# Design review: a minibinder against the YjdM C-terminal domain-containing protein

The target is a bacterial YjdM C-terminal domain-containing protein, possibly one domain of it: MMEECDCTDGKHGMKSAESVVKDSNGAVLSDGDDVVLIKDLTLRGSSKTFKRGTKASKIKLTDNPEEVDCKLEGTAIVLRVEFLKKI

The starting design is a 92-residue minibinder: SNYPEDTLEGVIEILEEAVEEQEGAEEARLPFALMILNKLKNSRNRRLRRIRRRALRRYKKAKGSPAARSKPVYRYVKRVLRRLKKRLKRLQ

Predicted structure:
């Protein structure tokens, strides 16, 4: 009866080992983690610059292990993990 | 009208610029959907308004982070761009 709950083989559009997301120090990142910028970053297509040390809270992982989705100073931003440090 | 978006070439240029901005983000960028929806906001061109409406519909239906939700929007815009370039070529 509850067969579909147990039969999700291969349909599980899933992260493999290659999709493990790590910060600039190799610390594993997960949904909901907080991070800080390790350098100033300029928002592409804008004059906005985010200063080193700016905090991004409650990150969300994407399908790309090199990036995370977050809100930085109230704006939805995609950041590269190499510029982040897990708090 | 006297605005760049009033020609097929202008529409193509606007969409090409948006696609190119997606590739140029080395540090921080807006999710593509948010960038393109803002770029096409208040367009006077009927075709661009339709593109924006369809992009927004795809964004609303998608799930996940804004970046993940931008993937179907990016694919849609690239498909439209290919079609418009073919049309322009036939007119030349």
């Amino acid at each position: 009866m509850m067969e579909e709950c147990d039969c999700t083989d291969g349909k599980h559009g899933m992260k493999s080992a290659e999709s493990v997301v790590k910060d600039s120090n190799g610390a594993v990142l997960s949904d909901g983690d907080d991070v800080v910028l390790i350098k100033d970053l300029t928002l592409r297509g804008s004059s906005k610059t985010f200063k080193r040390g700016t905090k991004a809270s409650k990150i969300k992982l994407t399908d790309n292990p090199e990036e995370v989705d977050c809100k930085l100073e109230g704006t939805a931003i995609v950041l590269r993990v190499e510029f982040l440090k897990k708090i | 009208s006297n605005y760049p978006e009033d020609t097929l070439e202008g529409v193509i240029e606007i969409l090409e610029e948006a696609v190119e901005e997606q590739e140029g983000a080395e540090e921080a960028r807006l999710p593509f959907a948010l960038m393109i929806l803002n770029k096409l906001k208040n367009s006077r061109n009927r075709r661009l308004r339709r593109i924006r409406r369809r992009a927004l519909r795809r964004y609303k239906k998608a799930k996940g982070s804004p970046a993940a939700r931008s993937k179907p929007v990016y694919r849609y815009v690239k498909r439209v761009l290919r079609r418009l370039k073919k049309r322009l070529k036939r007119l030349q």

The site combines target strands (E67, D69 and T75 to R80) with target loops (K39 to R44, K60, T62, D63 and F83). The binder loop from E27 to P31 lies across both, while binder S65 and helix 4 sit around target D69. All structures and binding outcomes here are computed predictions, with no experimental measurements behind them.

Each variant is built on the best design so far, called the parent sequence. Replacements are always in the binder.

## A28T

Threonine replaces loop residue A28, which rests against target L43 and shares a backbone hydrogen bond with target R44. Predicted affinity decreases relative to the parent sequence. The variant has no reliable pose, but a branched side chain may fit poorly where the backbones approach closely. Alanine stays.

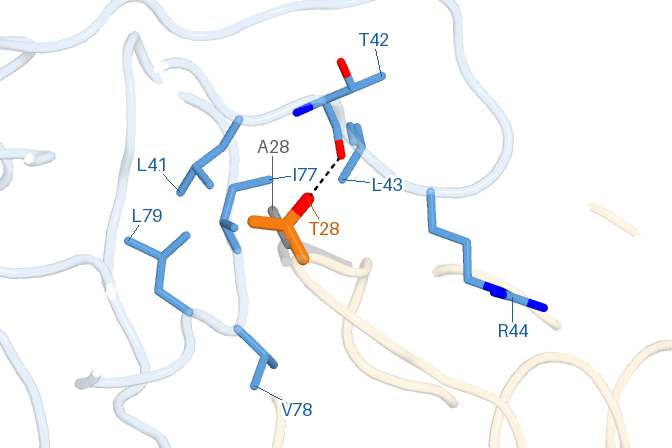
A28T, with the old side chain in gray, the new one in orange and target residues, including L43 and R44, in blue. Dashes in these pictures mark polar contacts in a single prediction; a bond that most other predictions lack is treated as absent in the text.

## A28W

The same alanine, beside target L43, becomes an aromatic tryptophan. Calculations indicate that this strongly disfavors complex formation. No dependable pose emerges; the indole ring probably needs far more room than the site offers.

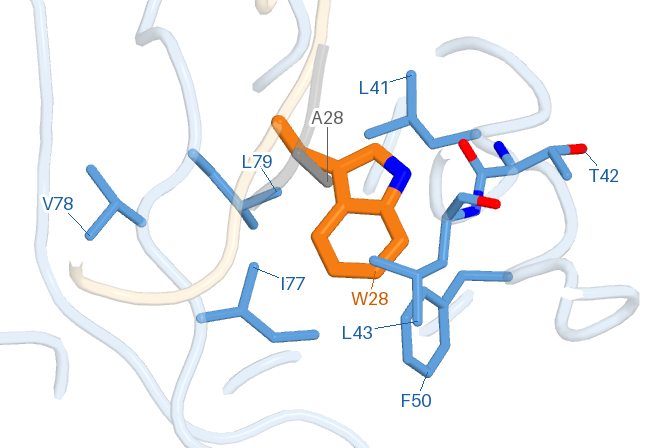
A28W among target L41, L43, F50 and L79.

## A28V

Valine puts a branched hydrocarbon where the A28 methyl meets target L43. The predicted effect on binding is negative, and the binder's placement is uncertain. Since valine resembles threonine without its hydroxyl, shape seems a likelier problem than polarity.

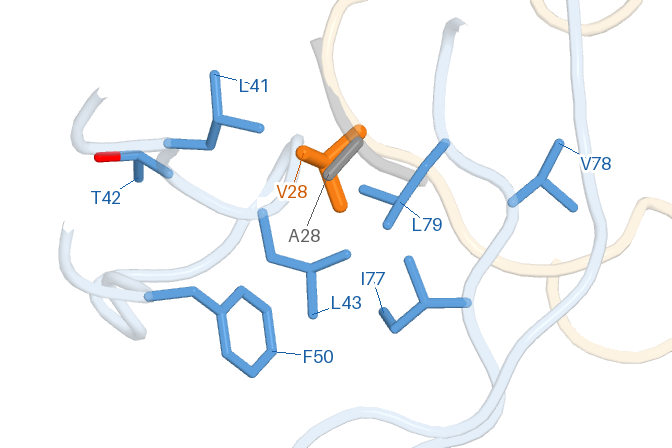
A28V near target L43, F50 and I77.

## P31W

Tryptophan replaces loop residue P31, which lies against target A76 and V78. The computed binding call is a large loss, with no trustworthy contacts to inspect. Proline restricts its own backbone, and a larger hydrophobic surface may be no substitute for that restraint.

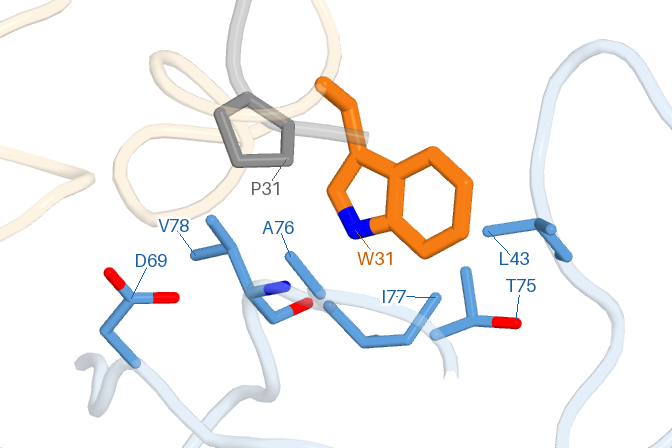
P31W laid onto the earlier design's pose, near target A76, I77 and V78.

## E27L

Leucine replaces loop residue E27, which forms a salt bridge with target K39, touches target L41 and F83, and hydrogen-bonds to the target T42 backbone. The variant is predicted to underperform the parent sequence by a wide margin. Its pose is unresolved. Leucine can offer nonpolar contact but neither polar interaction, which suggests that the carboxylate matters.

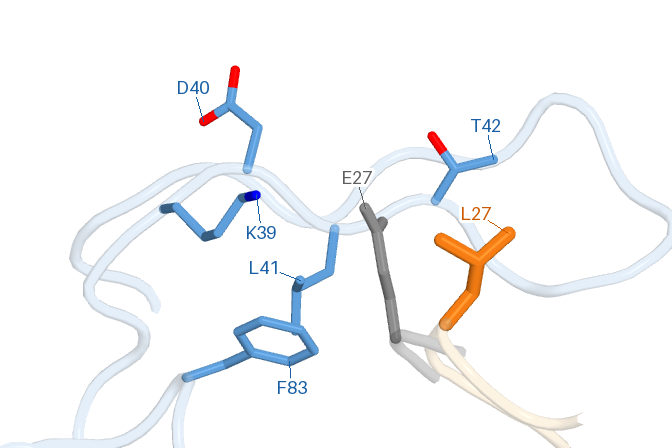
E27L beside target K39, L41, T42 and F83.

## A28G

Glycine removes the methyl group that A28 presents to target L43. Modelled affinity falls below that of the parent sequence, and no clear binding geometry results. Lost packing and added flexibility could both contribute. Alanine appears to balance filling the space against crowding it.

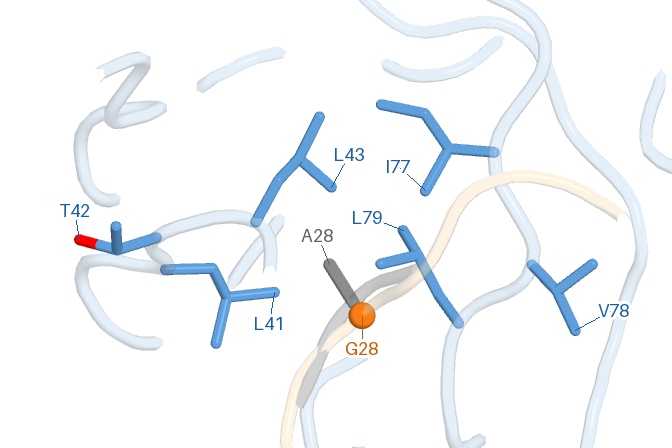
A28G near target L41, L43 and L79.

## A67S

Serine replaces A67 in helix 4, which touches target D69 and hydrogen-bonds to it through the binder backbone. Calculations indicate that this favors complex formation. S67 keeps the backbone bond and adds a side-chain hydrogen bond to D69. A small hydroxyl donor suits a nearby carboxylate, which plausibly explains the gain. A67S joins the parent sequence.

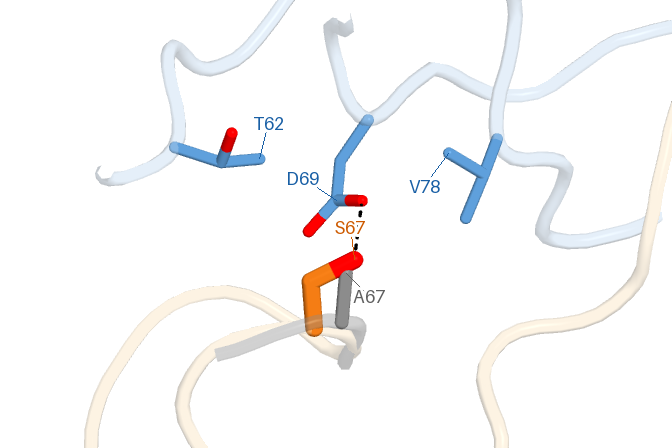
A67S with target T62, D69 and V78.

## K71G

Glycine replaces K71, the helix 4 residue that forms a salt bridge with target D63. The expected effect on binding is negative. G71 makes no persistent contact with the target. The lost charge pair is a likely cause, although glycine may also loosen the helix. Lysine is retained.

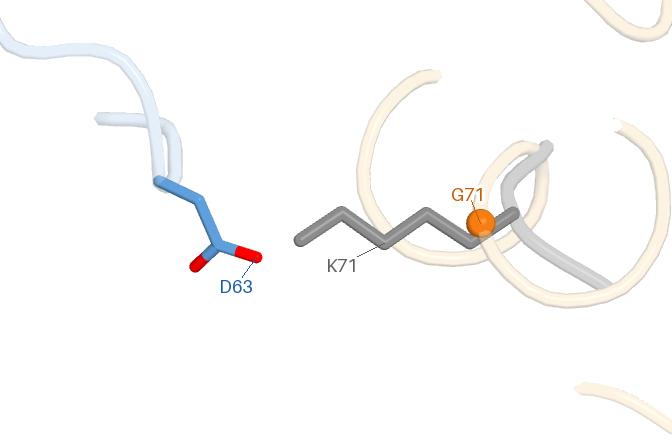
K71G and target D63.

## P31V

Valine, close to proline in size, takes the place of P31 against target A76 and V78. The prediction is a large loss of binding, and the complex cannot be modelled with confidence. Excess bulk explains this poorly, pointing instead to proline's ring and the loop shape it supports.

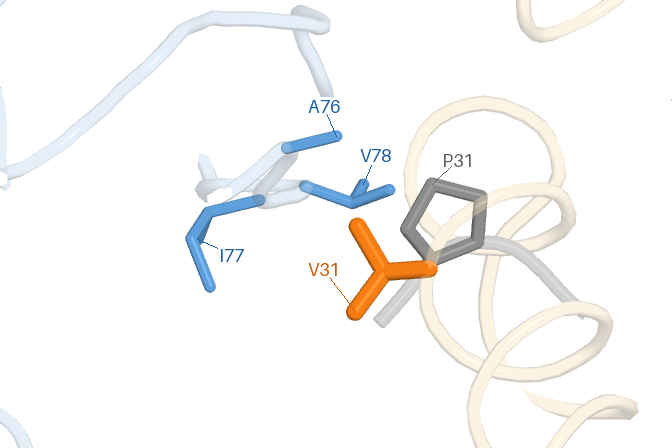
P31V superimposed on the earlier design's pose, with target A76, I77 and V78.

## E21L

Leucine replaces E21 in helix 1, whose backbone hydrogen-bonds to target R44. In the calculations, the variant performs about like the parent sequence. L21 keeps that bond and adds packing against R44, without evident benefit. A backbone interaction may depend little on the side chain. The replacement is not carried forward.

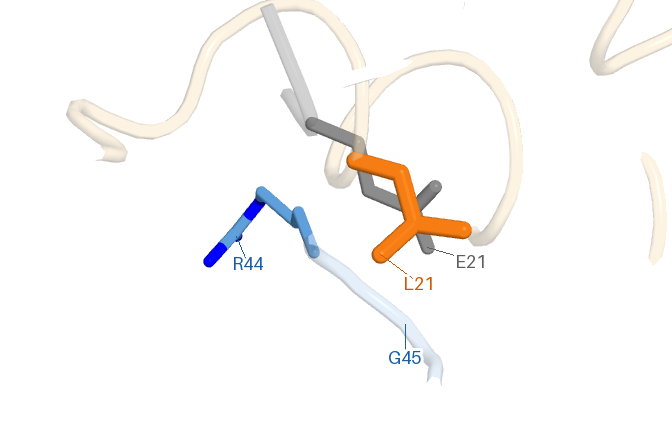
E21L beside target R44 and G45.

## L30G

Glycine replaces loop residue L30, which leans on target L43 in the parent sequence. Predicted affinity decreases sharply, leaving no credible pose. Removing leucine probably uncovers a hydrophobic patch on the target and makes the binder loop more mobile.

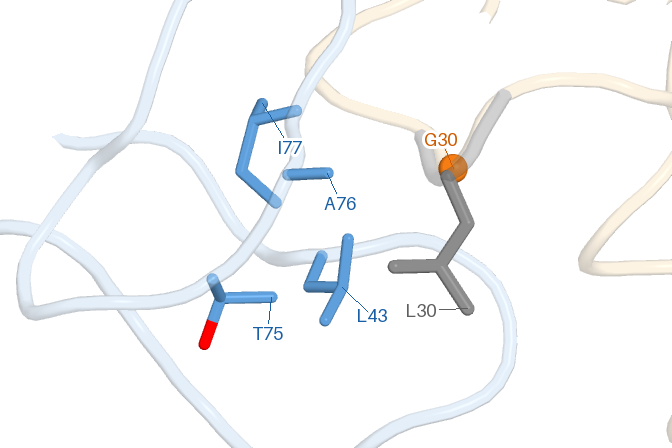
L30G near target L43, T75, A76 and I77.

## A28R

Arginine replaces A28, which in the current parent sequence touches target L43 and F50 and pairs its backbone with those of target T42 and R44. Calculations indicate that this strongly disfavors complex formation. The new contacts cannot be assigned. As with tryptophan, size is the likely obstacle, perhaps compounded by a charge among nonpolar neighbors.

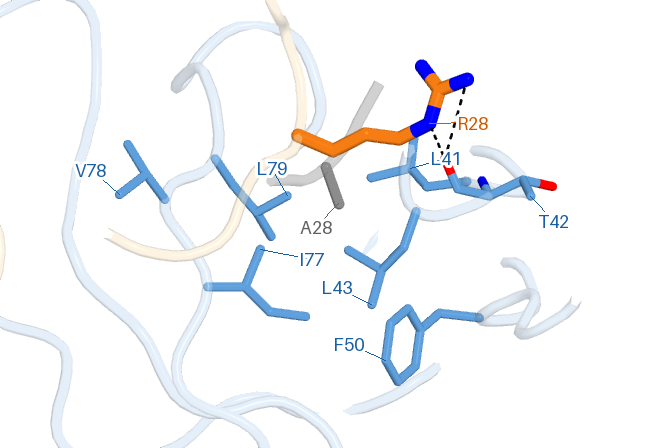
A28R among target L41, L43, F50 and L79.

## P31A

Alanine leaves a methyl group where the P31 ring meets target A76 and V78. The modelled effect on binding is strongly negative, with no settled pose. Large, medium and small replacements all fare badly, supporting a need for proline's particular geometry.

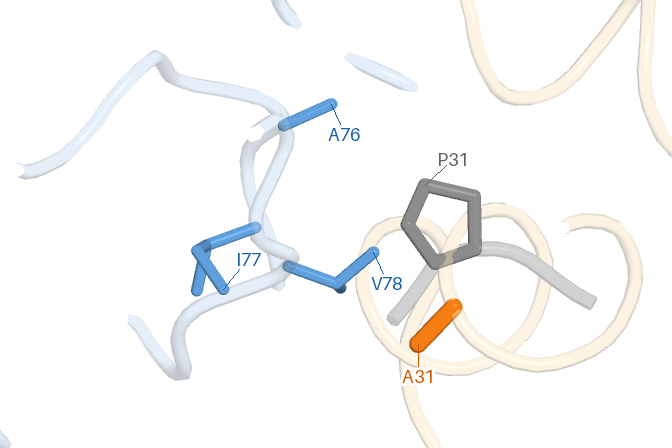
P31A placed on the earlier design's pose, beside target A76, I77 and V78.

## E26P

Proline replaces loop residue E26, which only grazes target L41 and F83. The computed binding call is a large gain. P26 sits against target R44. Its binder neighbor E27 gains a backbone-to-backbone hydrogen bond with target R80 and recovers the bond to the target T42 backbone seen in the starting design.

Proline may hold the loop in a shape suited to these interactions, so that its benefit extends beyond its own contact. E26P joins A67S in the parent sequence.

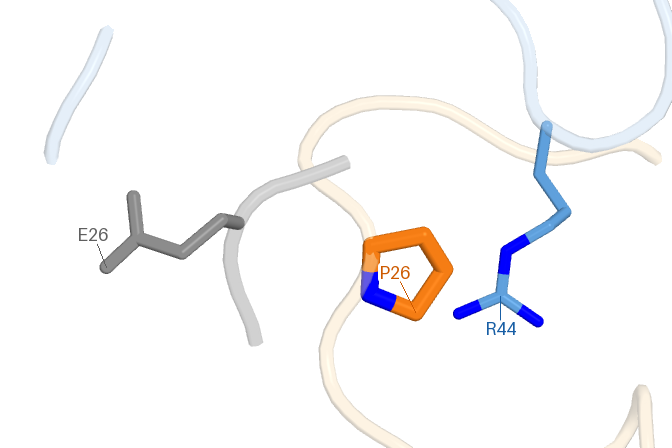
E26P beside target R44, with the old binder laid onto the new pose.

## R29V

Valine replaces loop residue R29, which forms a salt bridge with target E67 and meets target V78 through packing and a backbone hydrogen bond. The variant is predicted to fall far short of the parent sequence, and its placement is unreliable. Although valine suits strand-like backbones, it cannot pair with E67, which may account for the loss.

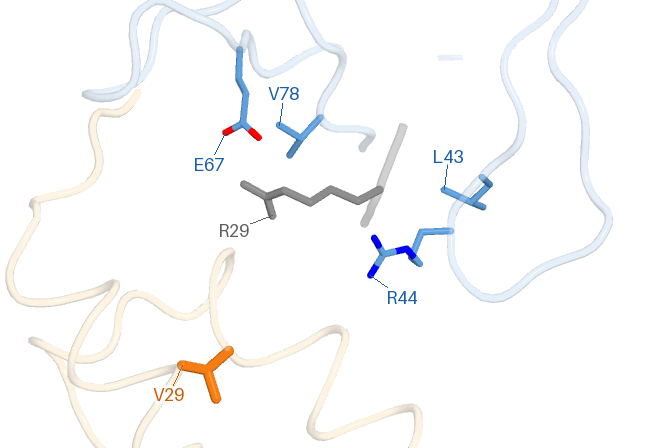
R29V overlaid on the earlier design's pose, near target E67 and V78.

## R29L

Leucine offers a longer nonpolar side chain than valine where R29 meets target E67 and V78. Predicted affinity drops steeply against the parent sequence, again without a convincing pose. Both replacements suggest that hydrophobic contact cannot stand in for arginine's charge and reach. Arginine stays.

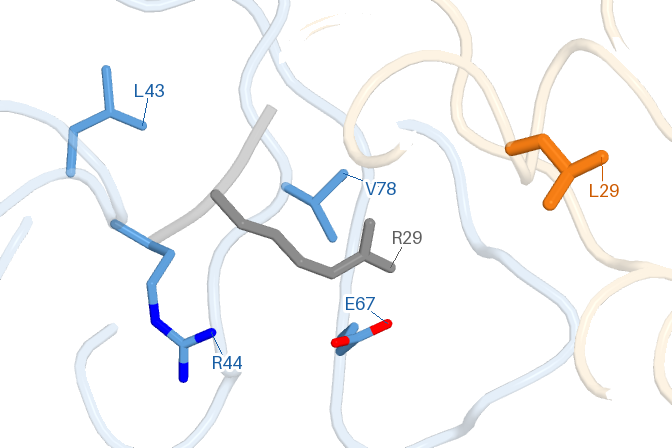
R29L laid onto the earlier design's pose, with target L43, R44, E67 and V78.

## E26P+A67S

The best design overall is E26P+A67S: SNYPEDTLEGVIEILEEAVEEQEGAPEARLPFALMILNKLKNSRNRRLRRIRRRALRRYKKAKGSPSARSKPVYRYVKRVLRRLKKRLKRLQ

It is predicted to bind far better than the starting design, and its interface is modelled with confidence.

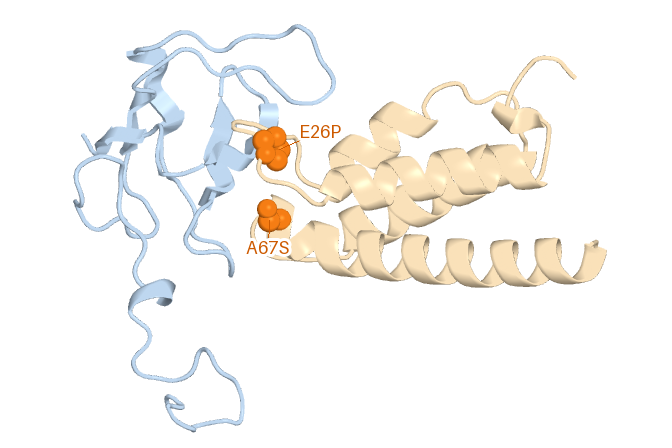
The whole final complex, with the target in pale blue, the binder in pale orange and the E26P+A67S side chains as orange spheres.

## What this target wants from a binder

The predictions favor a restrained binder loop from positions 26 to 31, with backbone hydrogen bonds to target R44, V78 and R80. Proline suits both ends. Between them, the preferred residues are glutamate at 27 for target K39 and T42, compact alanine at 28 and hydrophobic leucine at 30 for target L43, and arginine at 29 for target E67.

In helix 4, the predictions favor serine at 67 for target D69 and lysine at 71 for target D63. Binder S65 and P66 also contact the target, but their preferences are untested.

The calculations argue against enlarging A28, replacing P31, exchanging the charges at 27 or 29 for hydrocarbon, or placing glycine at 28, 30 or 71.